The target was a DDT domain-containing protein from Prochlorococcus, with this sequence: MDNKNWAPSQEENLGVITRVYEFIKEELSELQKETGCPDSFIYDFIGKIQNEWHPESCHSIVRNKKRKN

The starting binder was an antibody Fv: VH: QVQLVQSGGEVKKPGASVKVSCKASGYTSEDSVISWVRQAPGQGLEWMGWINPNSGETNYEQKFQGRVTMTTDTSTGTAYMELRSLTSDDTAVYYCARTYRIQLPRGVLILIYVWGQGTTVTVSS VL: DIQLTQSPDSLAVSLGERATINCKSSQSLYNSRSGKNLLAWYQQKPGQPPKLLIYWASNRYSGVPDRFSGSGSGTDFTLTISSLQAEDVAVYYCQQSYSDPLTFGGGTKVDIK

The two are predicted to dock like this:
Amino acid sequence: MDNKNWAPSQEENLGVITRVYEFIKEELSELQKETGCPDSFIYDFIGKIQNEWHPESCHSIVRNKKRKN
Amino acid sequence: QVQLVQSGGEVKKPGASVKVSCKASGYTSEDSVISWVRQAPGQGLEWMGWINPNSGETNYEQKFQGRVTMTTDTSTGTAYMELRSLTSDDTAVYYCARTYRIQLPRGVLILIYVWGQGTTVTVSS
Amino acid sequence: DIQLTQSPDSLAVSLGERATINCKSSQSLYNSRSGKNLLAWYQQKPGQPPKLLIYWASNRYSGVPDRFSGSGSGTDFTLTISSLQAEDVAVYYCQQSYSDPLTFGGGTKVDIK
């Protein structure tokens, strides 16, 4: 199902991928600043998001579109 | 592959203006701007400013404010830098450079990563 | 404006030996939100435009040989060429992107001894 040979181009790595990666990190830091939560909470929070992309998961409109059509 | 191809070299007299073109090929990202950097003979690199080709927004280094105008033509993917009131101190190679300017909620990341071949501008009487 | 001071101004290194170039910033280049030191290194050979070698202090740009490495943080940065090759004869510049205006170091010329 997944294209295991897919890799980002250099333009994608330094552009959109960097932007999304840094945006997520910044928001997680702000969450921690606002709540005072420990690093372990952030770790678990990220883990929940990671599990939504598990190969056996029915995550996202992208994966669901491929299966529903 | 991103490439920047600049216009040919020019010889100018003091008081004239020069307009250098920079044609970008490849994908133009909303995270990307075009920087302009110059290098006088035997000297280091001097940043002049940038232009966002999507919005037209510019940011000029204070030293050039009032003498420089940067523009773009989105239909051709070409950026332009015009420098007015030239003196011999403006003799340099002028580079355009593709630059990531990644706007984040609480900051910006900037990276100059691909440079044009350079345009030599010689100012002499 | 942030000033970058490179040292030495020039150095001569035997083929296969280590070249070390230093860059000192007038203020910290560390961005605490991204966790990055906003410093890049460029190589410029005669008659050519600069080429990106290292971004964010220590990340090697695509296609750059692994003999090039960057290190340092805050105000003090180093570019190391672990085994100098003939094609490495060039001027090397550090550049900060922490704040506008973007500024460059004065350059370090590397020659073969």

All structures and effects described here came from computation, and none was measured in an experiment.

The first step, H:Arg106Phe in CDR-H3, was predicted to impair binding. (H: and L: mark the binder's heavy and light chains, each numbered sequentially, and target residues have no prefix.) A flexible, positively charged side chain became a neutral aromatic ring, so the charge may have mattered. However, the starting antibody could not be placed reliably on the target, and neither could the variant. The starting design remained the parent sequence, the best so far and the basis for the next substitution.

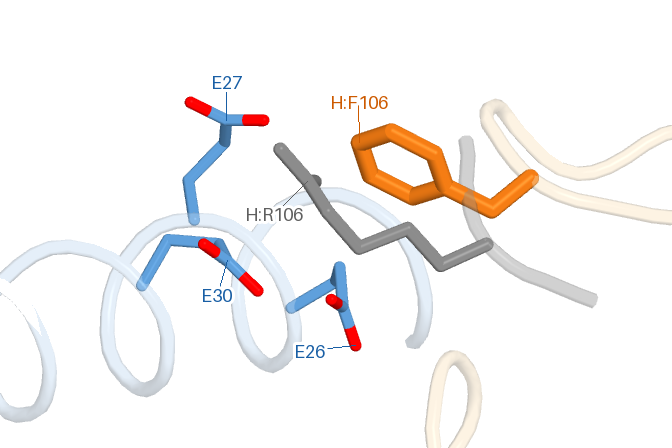
H:Arg106Phe is shown with Glu26, Glu27 and Glu30, with the old side chain in gray, the new one in orange and target residues in blue. Here and below, any dashes link polar atoms that lie close in one sampled model; some don't hold up in repeat predictions, and the text doesn't count them.

Next came L:Ser34Gly in CDR-L1, which was also predicted to impair binding and was dropped. Glycine removes the hydroxyl and frees the backbone, which may have loosened the loop, but there was no dependable pose in which to check this.

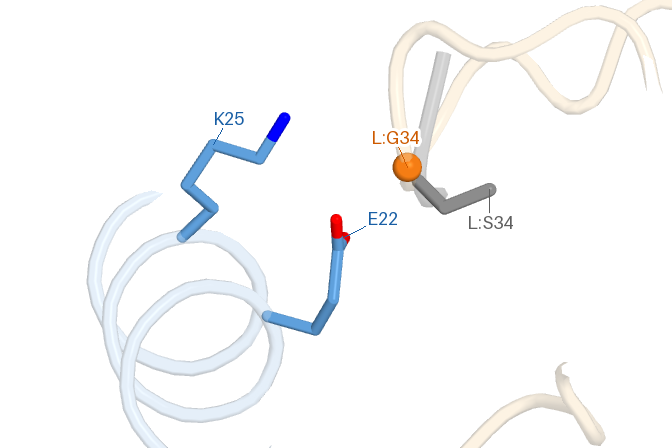
L:Ser34Gly is shown with target Glu22 and Lys25.

H:Ile102Tyr in CDR-H3 left predicted binding about the same and was not kept. With the docking still uncertain, the larger aromatic side chain showed no advantage over the branched one.

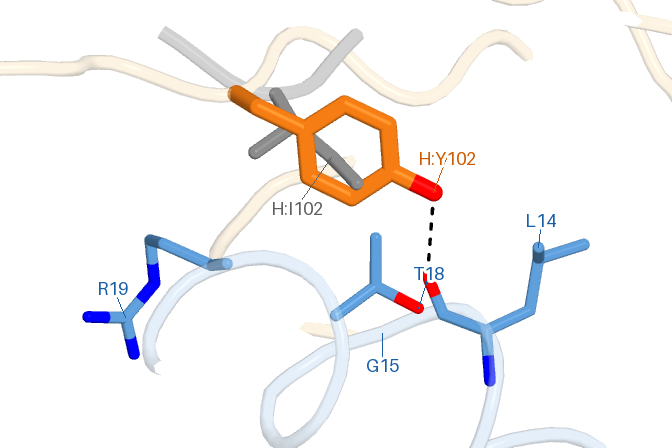
H:Ile102Tyr appears with target Leu14, Gly15, Thr18 and Arg19.

In the same loop, H:Leu111Pro was predicted to impair binding. The pose stayed unresolved, but proline both reduces the hydrophobic surface and restricts the backbone, and either could have been costly. Leucine stayed.

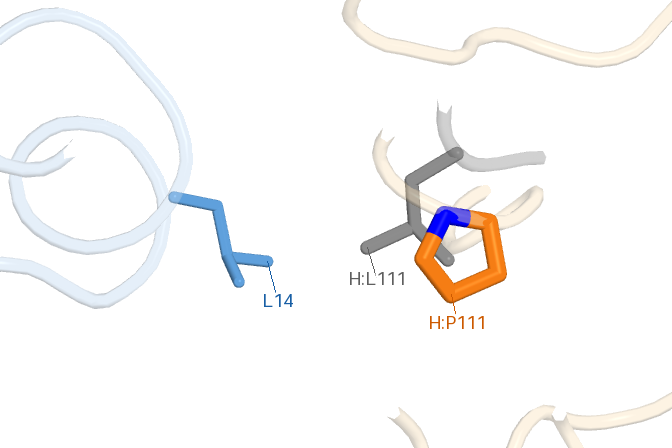
H:Leu111Pro is drawn with target Leu14.

With L:Arg33Ala in CDR-L1, predicted binding was essentially unchanged, and the parent sequence stood. No contacts could be trusted, though the result suggested that the long, charged side chain contributed little.

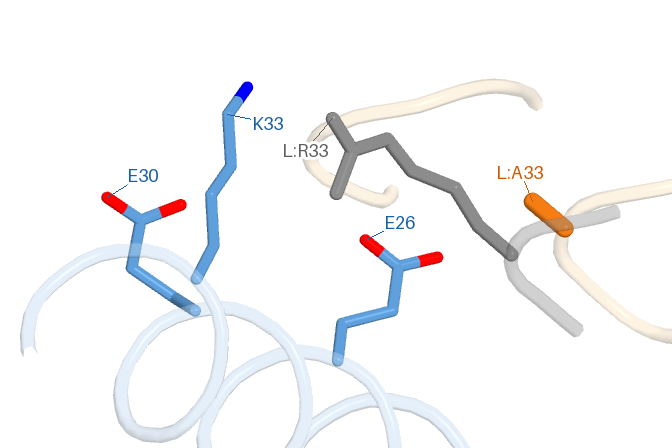
L:Arg33Ala is shown with target Glu26, Glu30 and Lys33.

L:Lys36Asn, further along that loop, was predicted to impair binding and was set aside. Asparagine lacks lysine's reach and charge, but neither model was firm enough to identify a lost partner.

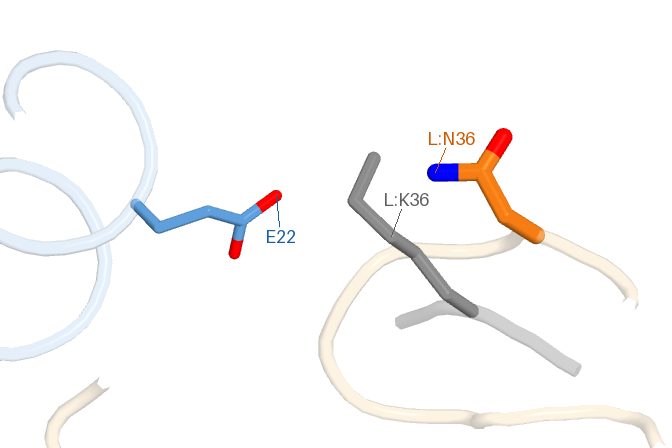
L:Lys36Asn appears with target Glu22.

In CDR-L2, the prediction for L:Trp56Asn was impaired binding, so tryptophan remained. A broad ring had become a small polar amide, perhaps costing packing surface, although the antibody's placement was still in doubt.

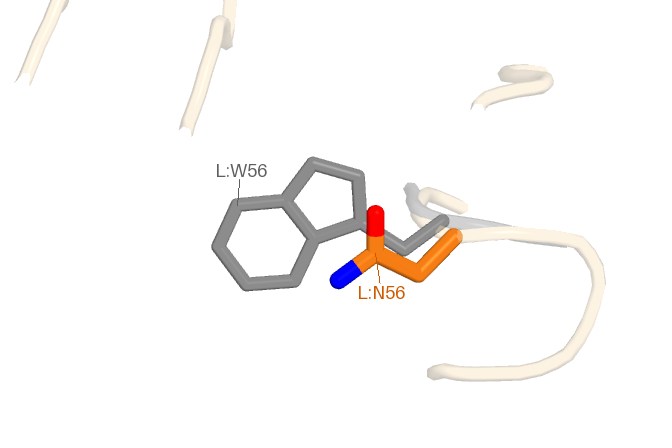
L:Trp56Asn is shown with the old binder laid onto the new pose and no target residue close enough to draw.

L:Arg33Tyr made no appreciable difference to predicted binding and was not carried forward. It gave no reliable pose either. Arginine, alanine and tyrosine had now fared alike, suggesting a tolerant position.

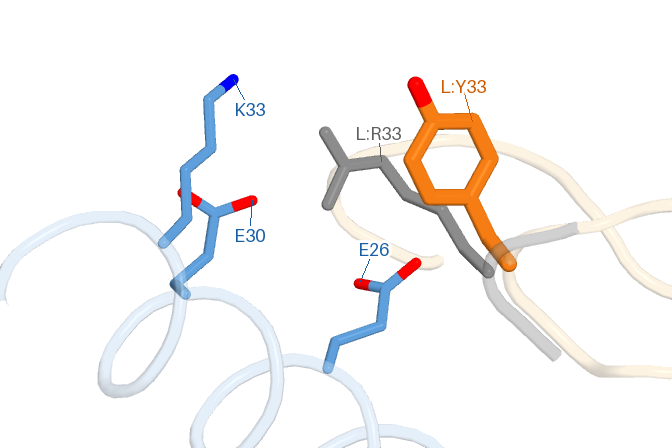
L:Arg33Tyr is drawn with target Glu26, Glu30 and Lys33.

The next step, L:Trp56Ile, was predicted to impair binding and was discarded. The contacts were too uncertain to explain this. Since both a polar and an aliphatic replacement had fallen short, tryptophan's size or flat shape probably mattered beyond hydrophobicity alone.

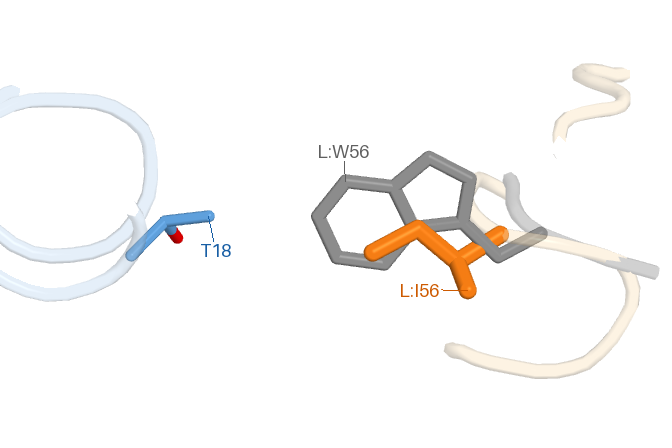
L:Trp56Ile is shown with target Thr18.

H:Asp31Asn in CDR-H1 was likewise predicted to impair binding, leaving the parent sequence intact. Asparagine roughly preserves aspartate's shape, which pointed to a role for the negative charge, though no trustworthy pose supported the inference.

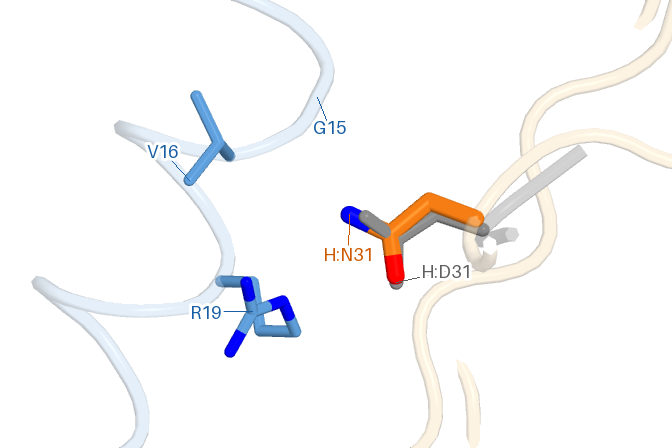
H:Asp31Asn appears with target Gly15, Val16 and Arg19.

H:Tyr100Phe in CDR-H3 was predicted to improve binding, and this variant became the parent sequence. Where the tyrosine version had no settled placement, the complex now took on a credible pose, with H:Phe100 resting against Glu11, Leu14 and Gly15 on a target helix. Only a hydroxyl had been removed. A plain ring plausibly suited the patch formed by a leucine and a glycine, where a hydroxyl might have been buried without a partner.

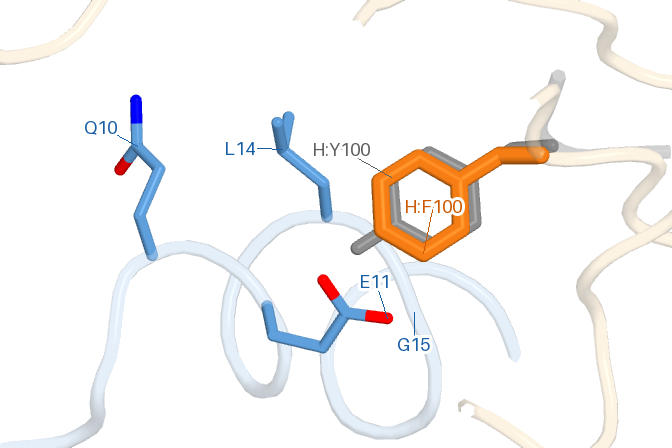
H:Tyr100Phe is drawn with target Gln10, Glu11, Leu14 and Gly15.

L:Lys36Asn was then tried on this new parent sequence, where it was predicted to impair binding severely. L:Lys36 had formed a salt bridge with Glu22, and with asparagine the whole complex lost its reliable pose. A short, neutral amide presumably could not replace that charge pairing, a reading that also fitted the earlier result at this position. Lysine was retained.

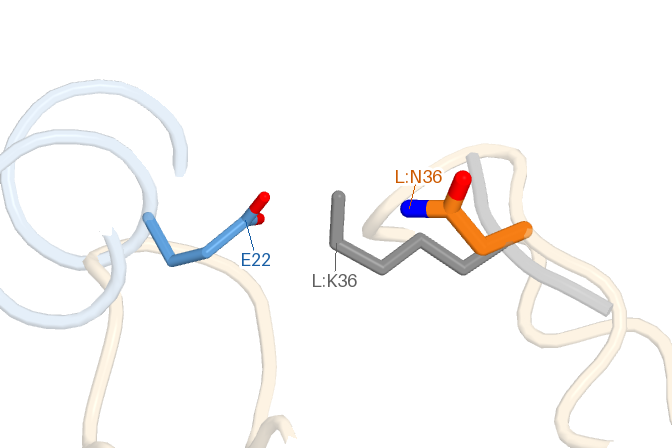
L:Lys36Asn is shown with target Glu22, with the variant laid onto the earlier design's pose.

Back in CDR-H3, H:Gly107Ser was predicted to improve binding and joined H:Tyr100Phe in the parent sequence. Glycine had only grazed Glu26, whereas serine formed a hydrogen bond to it, as a small hydroxyl donor readily does with a carboxylate. Nearby, H:Leu104 gained packing against Phe23. The benefit may have come from the new bond, a steadier loop, or both.

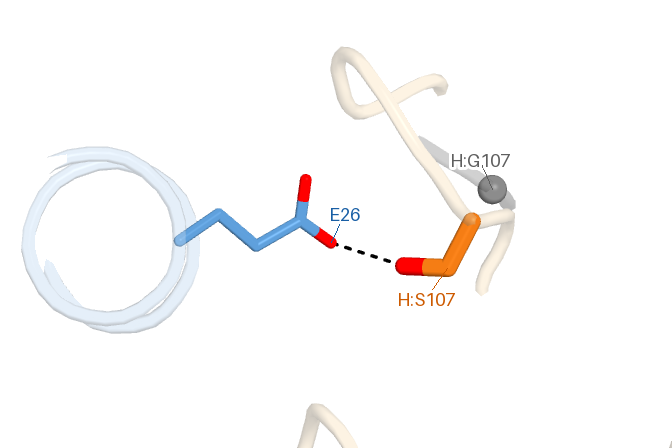
H:Gly107Ser appears with target Glu26.

H:Glu30Arg, a charge reversal in CDR-H1, left predicted binding about level. The glutamate's salt bridge with Arg19 gave way to positive charges lying close together, and L:Tyr61 and L:Ser62 lost their hydrogen bonds to Gln10. These changes looked unfavorable, so the contacts did not explain the neutral outcome. The parent sequence kept its glutamate.

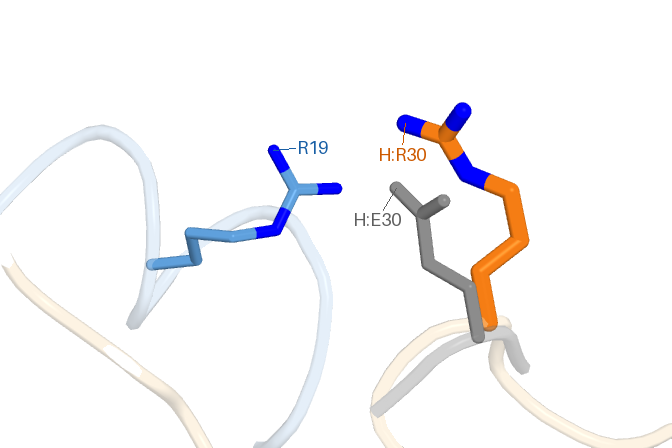
H:Glu30Arg is drawn with target Arg19.

L:Tyr61Ile in CDR-L2 was predicted to improve binding and was kept. Tyrosine had hydrogen-bonded to Gln10 and lain against both Gln10 and Leu14, while isoleucine preserved only the packing with Gln10. L:Ser62 also lost a hydrogen bond to Gln10, although a backbone hydrogen bond linked them in the resulting model. Meanwhile, H:Tyr113 gained a hydrogen bond and packing with Gln10, and H:Val2 came into contact with Glu11. The smaller side chain may have let the heavy chain settle against this part of the target, outweighing the local losses.

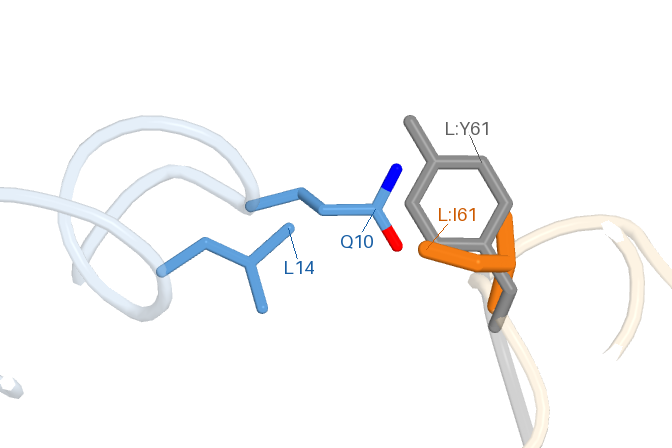
L:Tyr61Ile is shown with target Gln10 and Leu14.

The best design overall combined H:Tyr100Phe, H:Gly107Ser and L:Tyr61Ile. It was predicted to bind far better than the starting antibody, and its interface was modelled with moderate confidence.

Its sequence was: VH: QVQLVQSGGEVKKPGASVKVSCKASGYTSEDSVISWVRQAPGQGLEWMGWINPNSGETNYEQKFQGRVTMTTDTSTGTAYMELRSLTSDDTAVYYCARTFRIQLPRSVLILIYVWGQGTTVTVSS VL: DIQLTQSPDSLAVSLGERATINCKSSQSLYNSRSGKNLLAWYQQKPGQPPKLLIYWASNRISGVPDRFSGSGSGTDFTLTISSLQAEDVAVYYCQQSYSDPLTFGGGTKVDIK

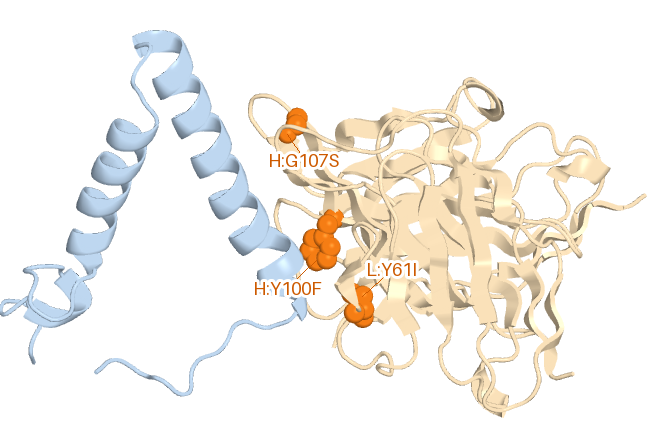
The whole final complex is shown with the target in pale blue, the binder in pale orange and the side chains that differ from the start as orange spheres.

What, then, did this target want from a binder? The predictions favored a hydrophobic CDR-H3 laid along its helical surface. H:Phe100 covered Glu11, Leu14 and Gly15, with H:Leu111 and L:Tyr55 also against Leu14. H:Ile102 and the large ring of L:Trp56 met Thr18, while H:Leu104 and H:Pro105 met Phe23. Hydrogen bonds flanked this strip, from H:Ser107 to Glu26 and from H:Tyr113 to Gln10 and Glu11. Beside Gln10, the compact L:Ile61 was preferred to tyrosine.

The predictions also favored complementary charges: L:Lys36 opposite Glu22, H:Arg106 opposite Glu27 and Glu30, and H:Asp31 opposite Arg19. In hindsight, these salt bridges offered a likely reason why neutral replacements at those positions had fared poorly. Not every charge mattered equally, since H:Glu30 and L:Arg33 tolerated change.

The substitutions to avoid, on these predictions, were those that neutralized L:Lys36, H:Arg106 or H:Asp31, shrank L:Trp56, put proline in place of H:Leu111, or put glycine in place of L:Ser34, which made a backbone hydrogen bond with Lys25 in the final model.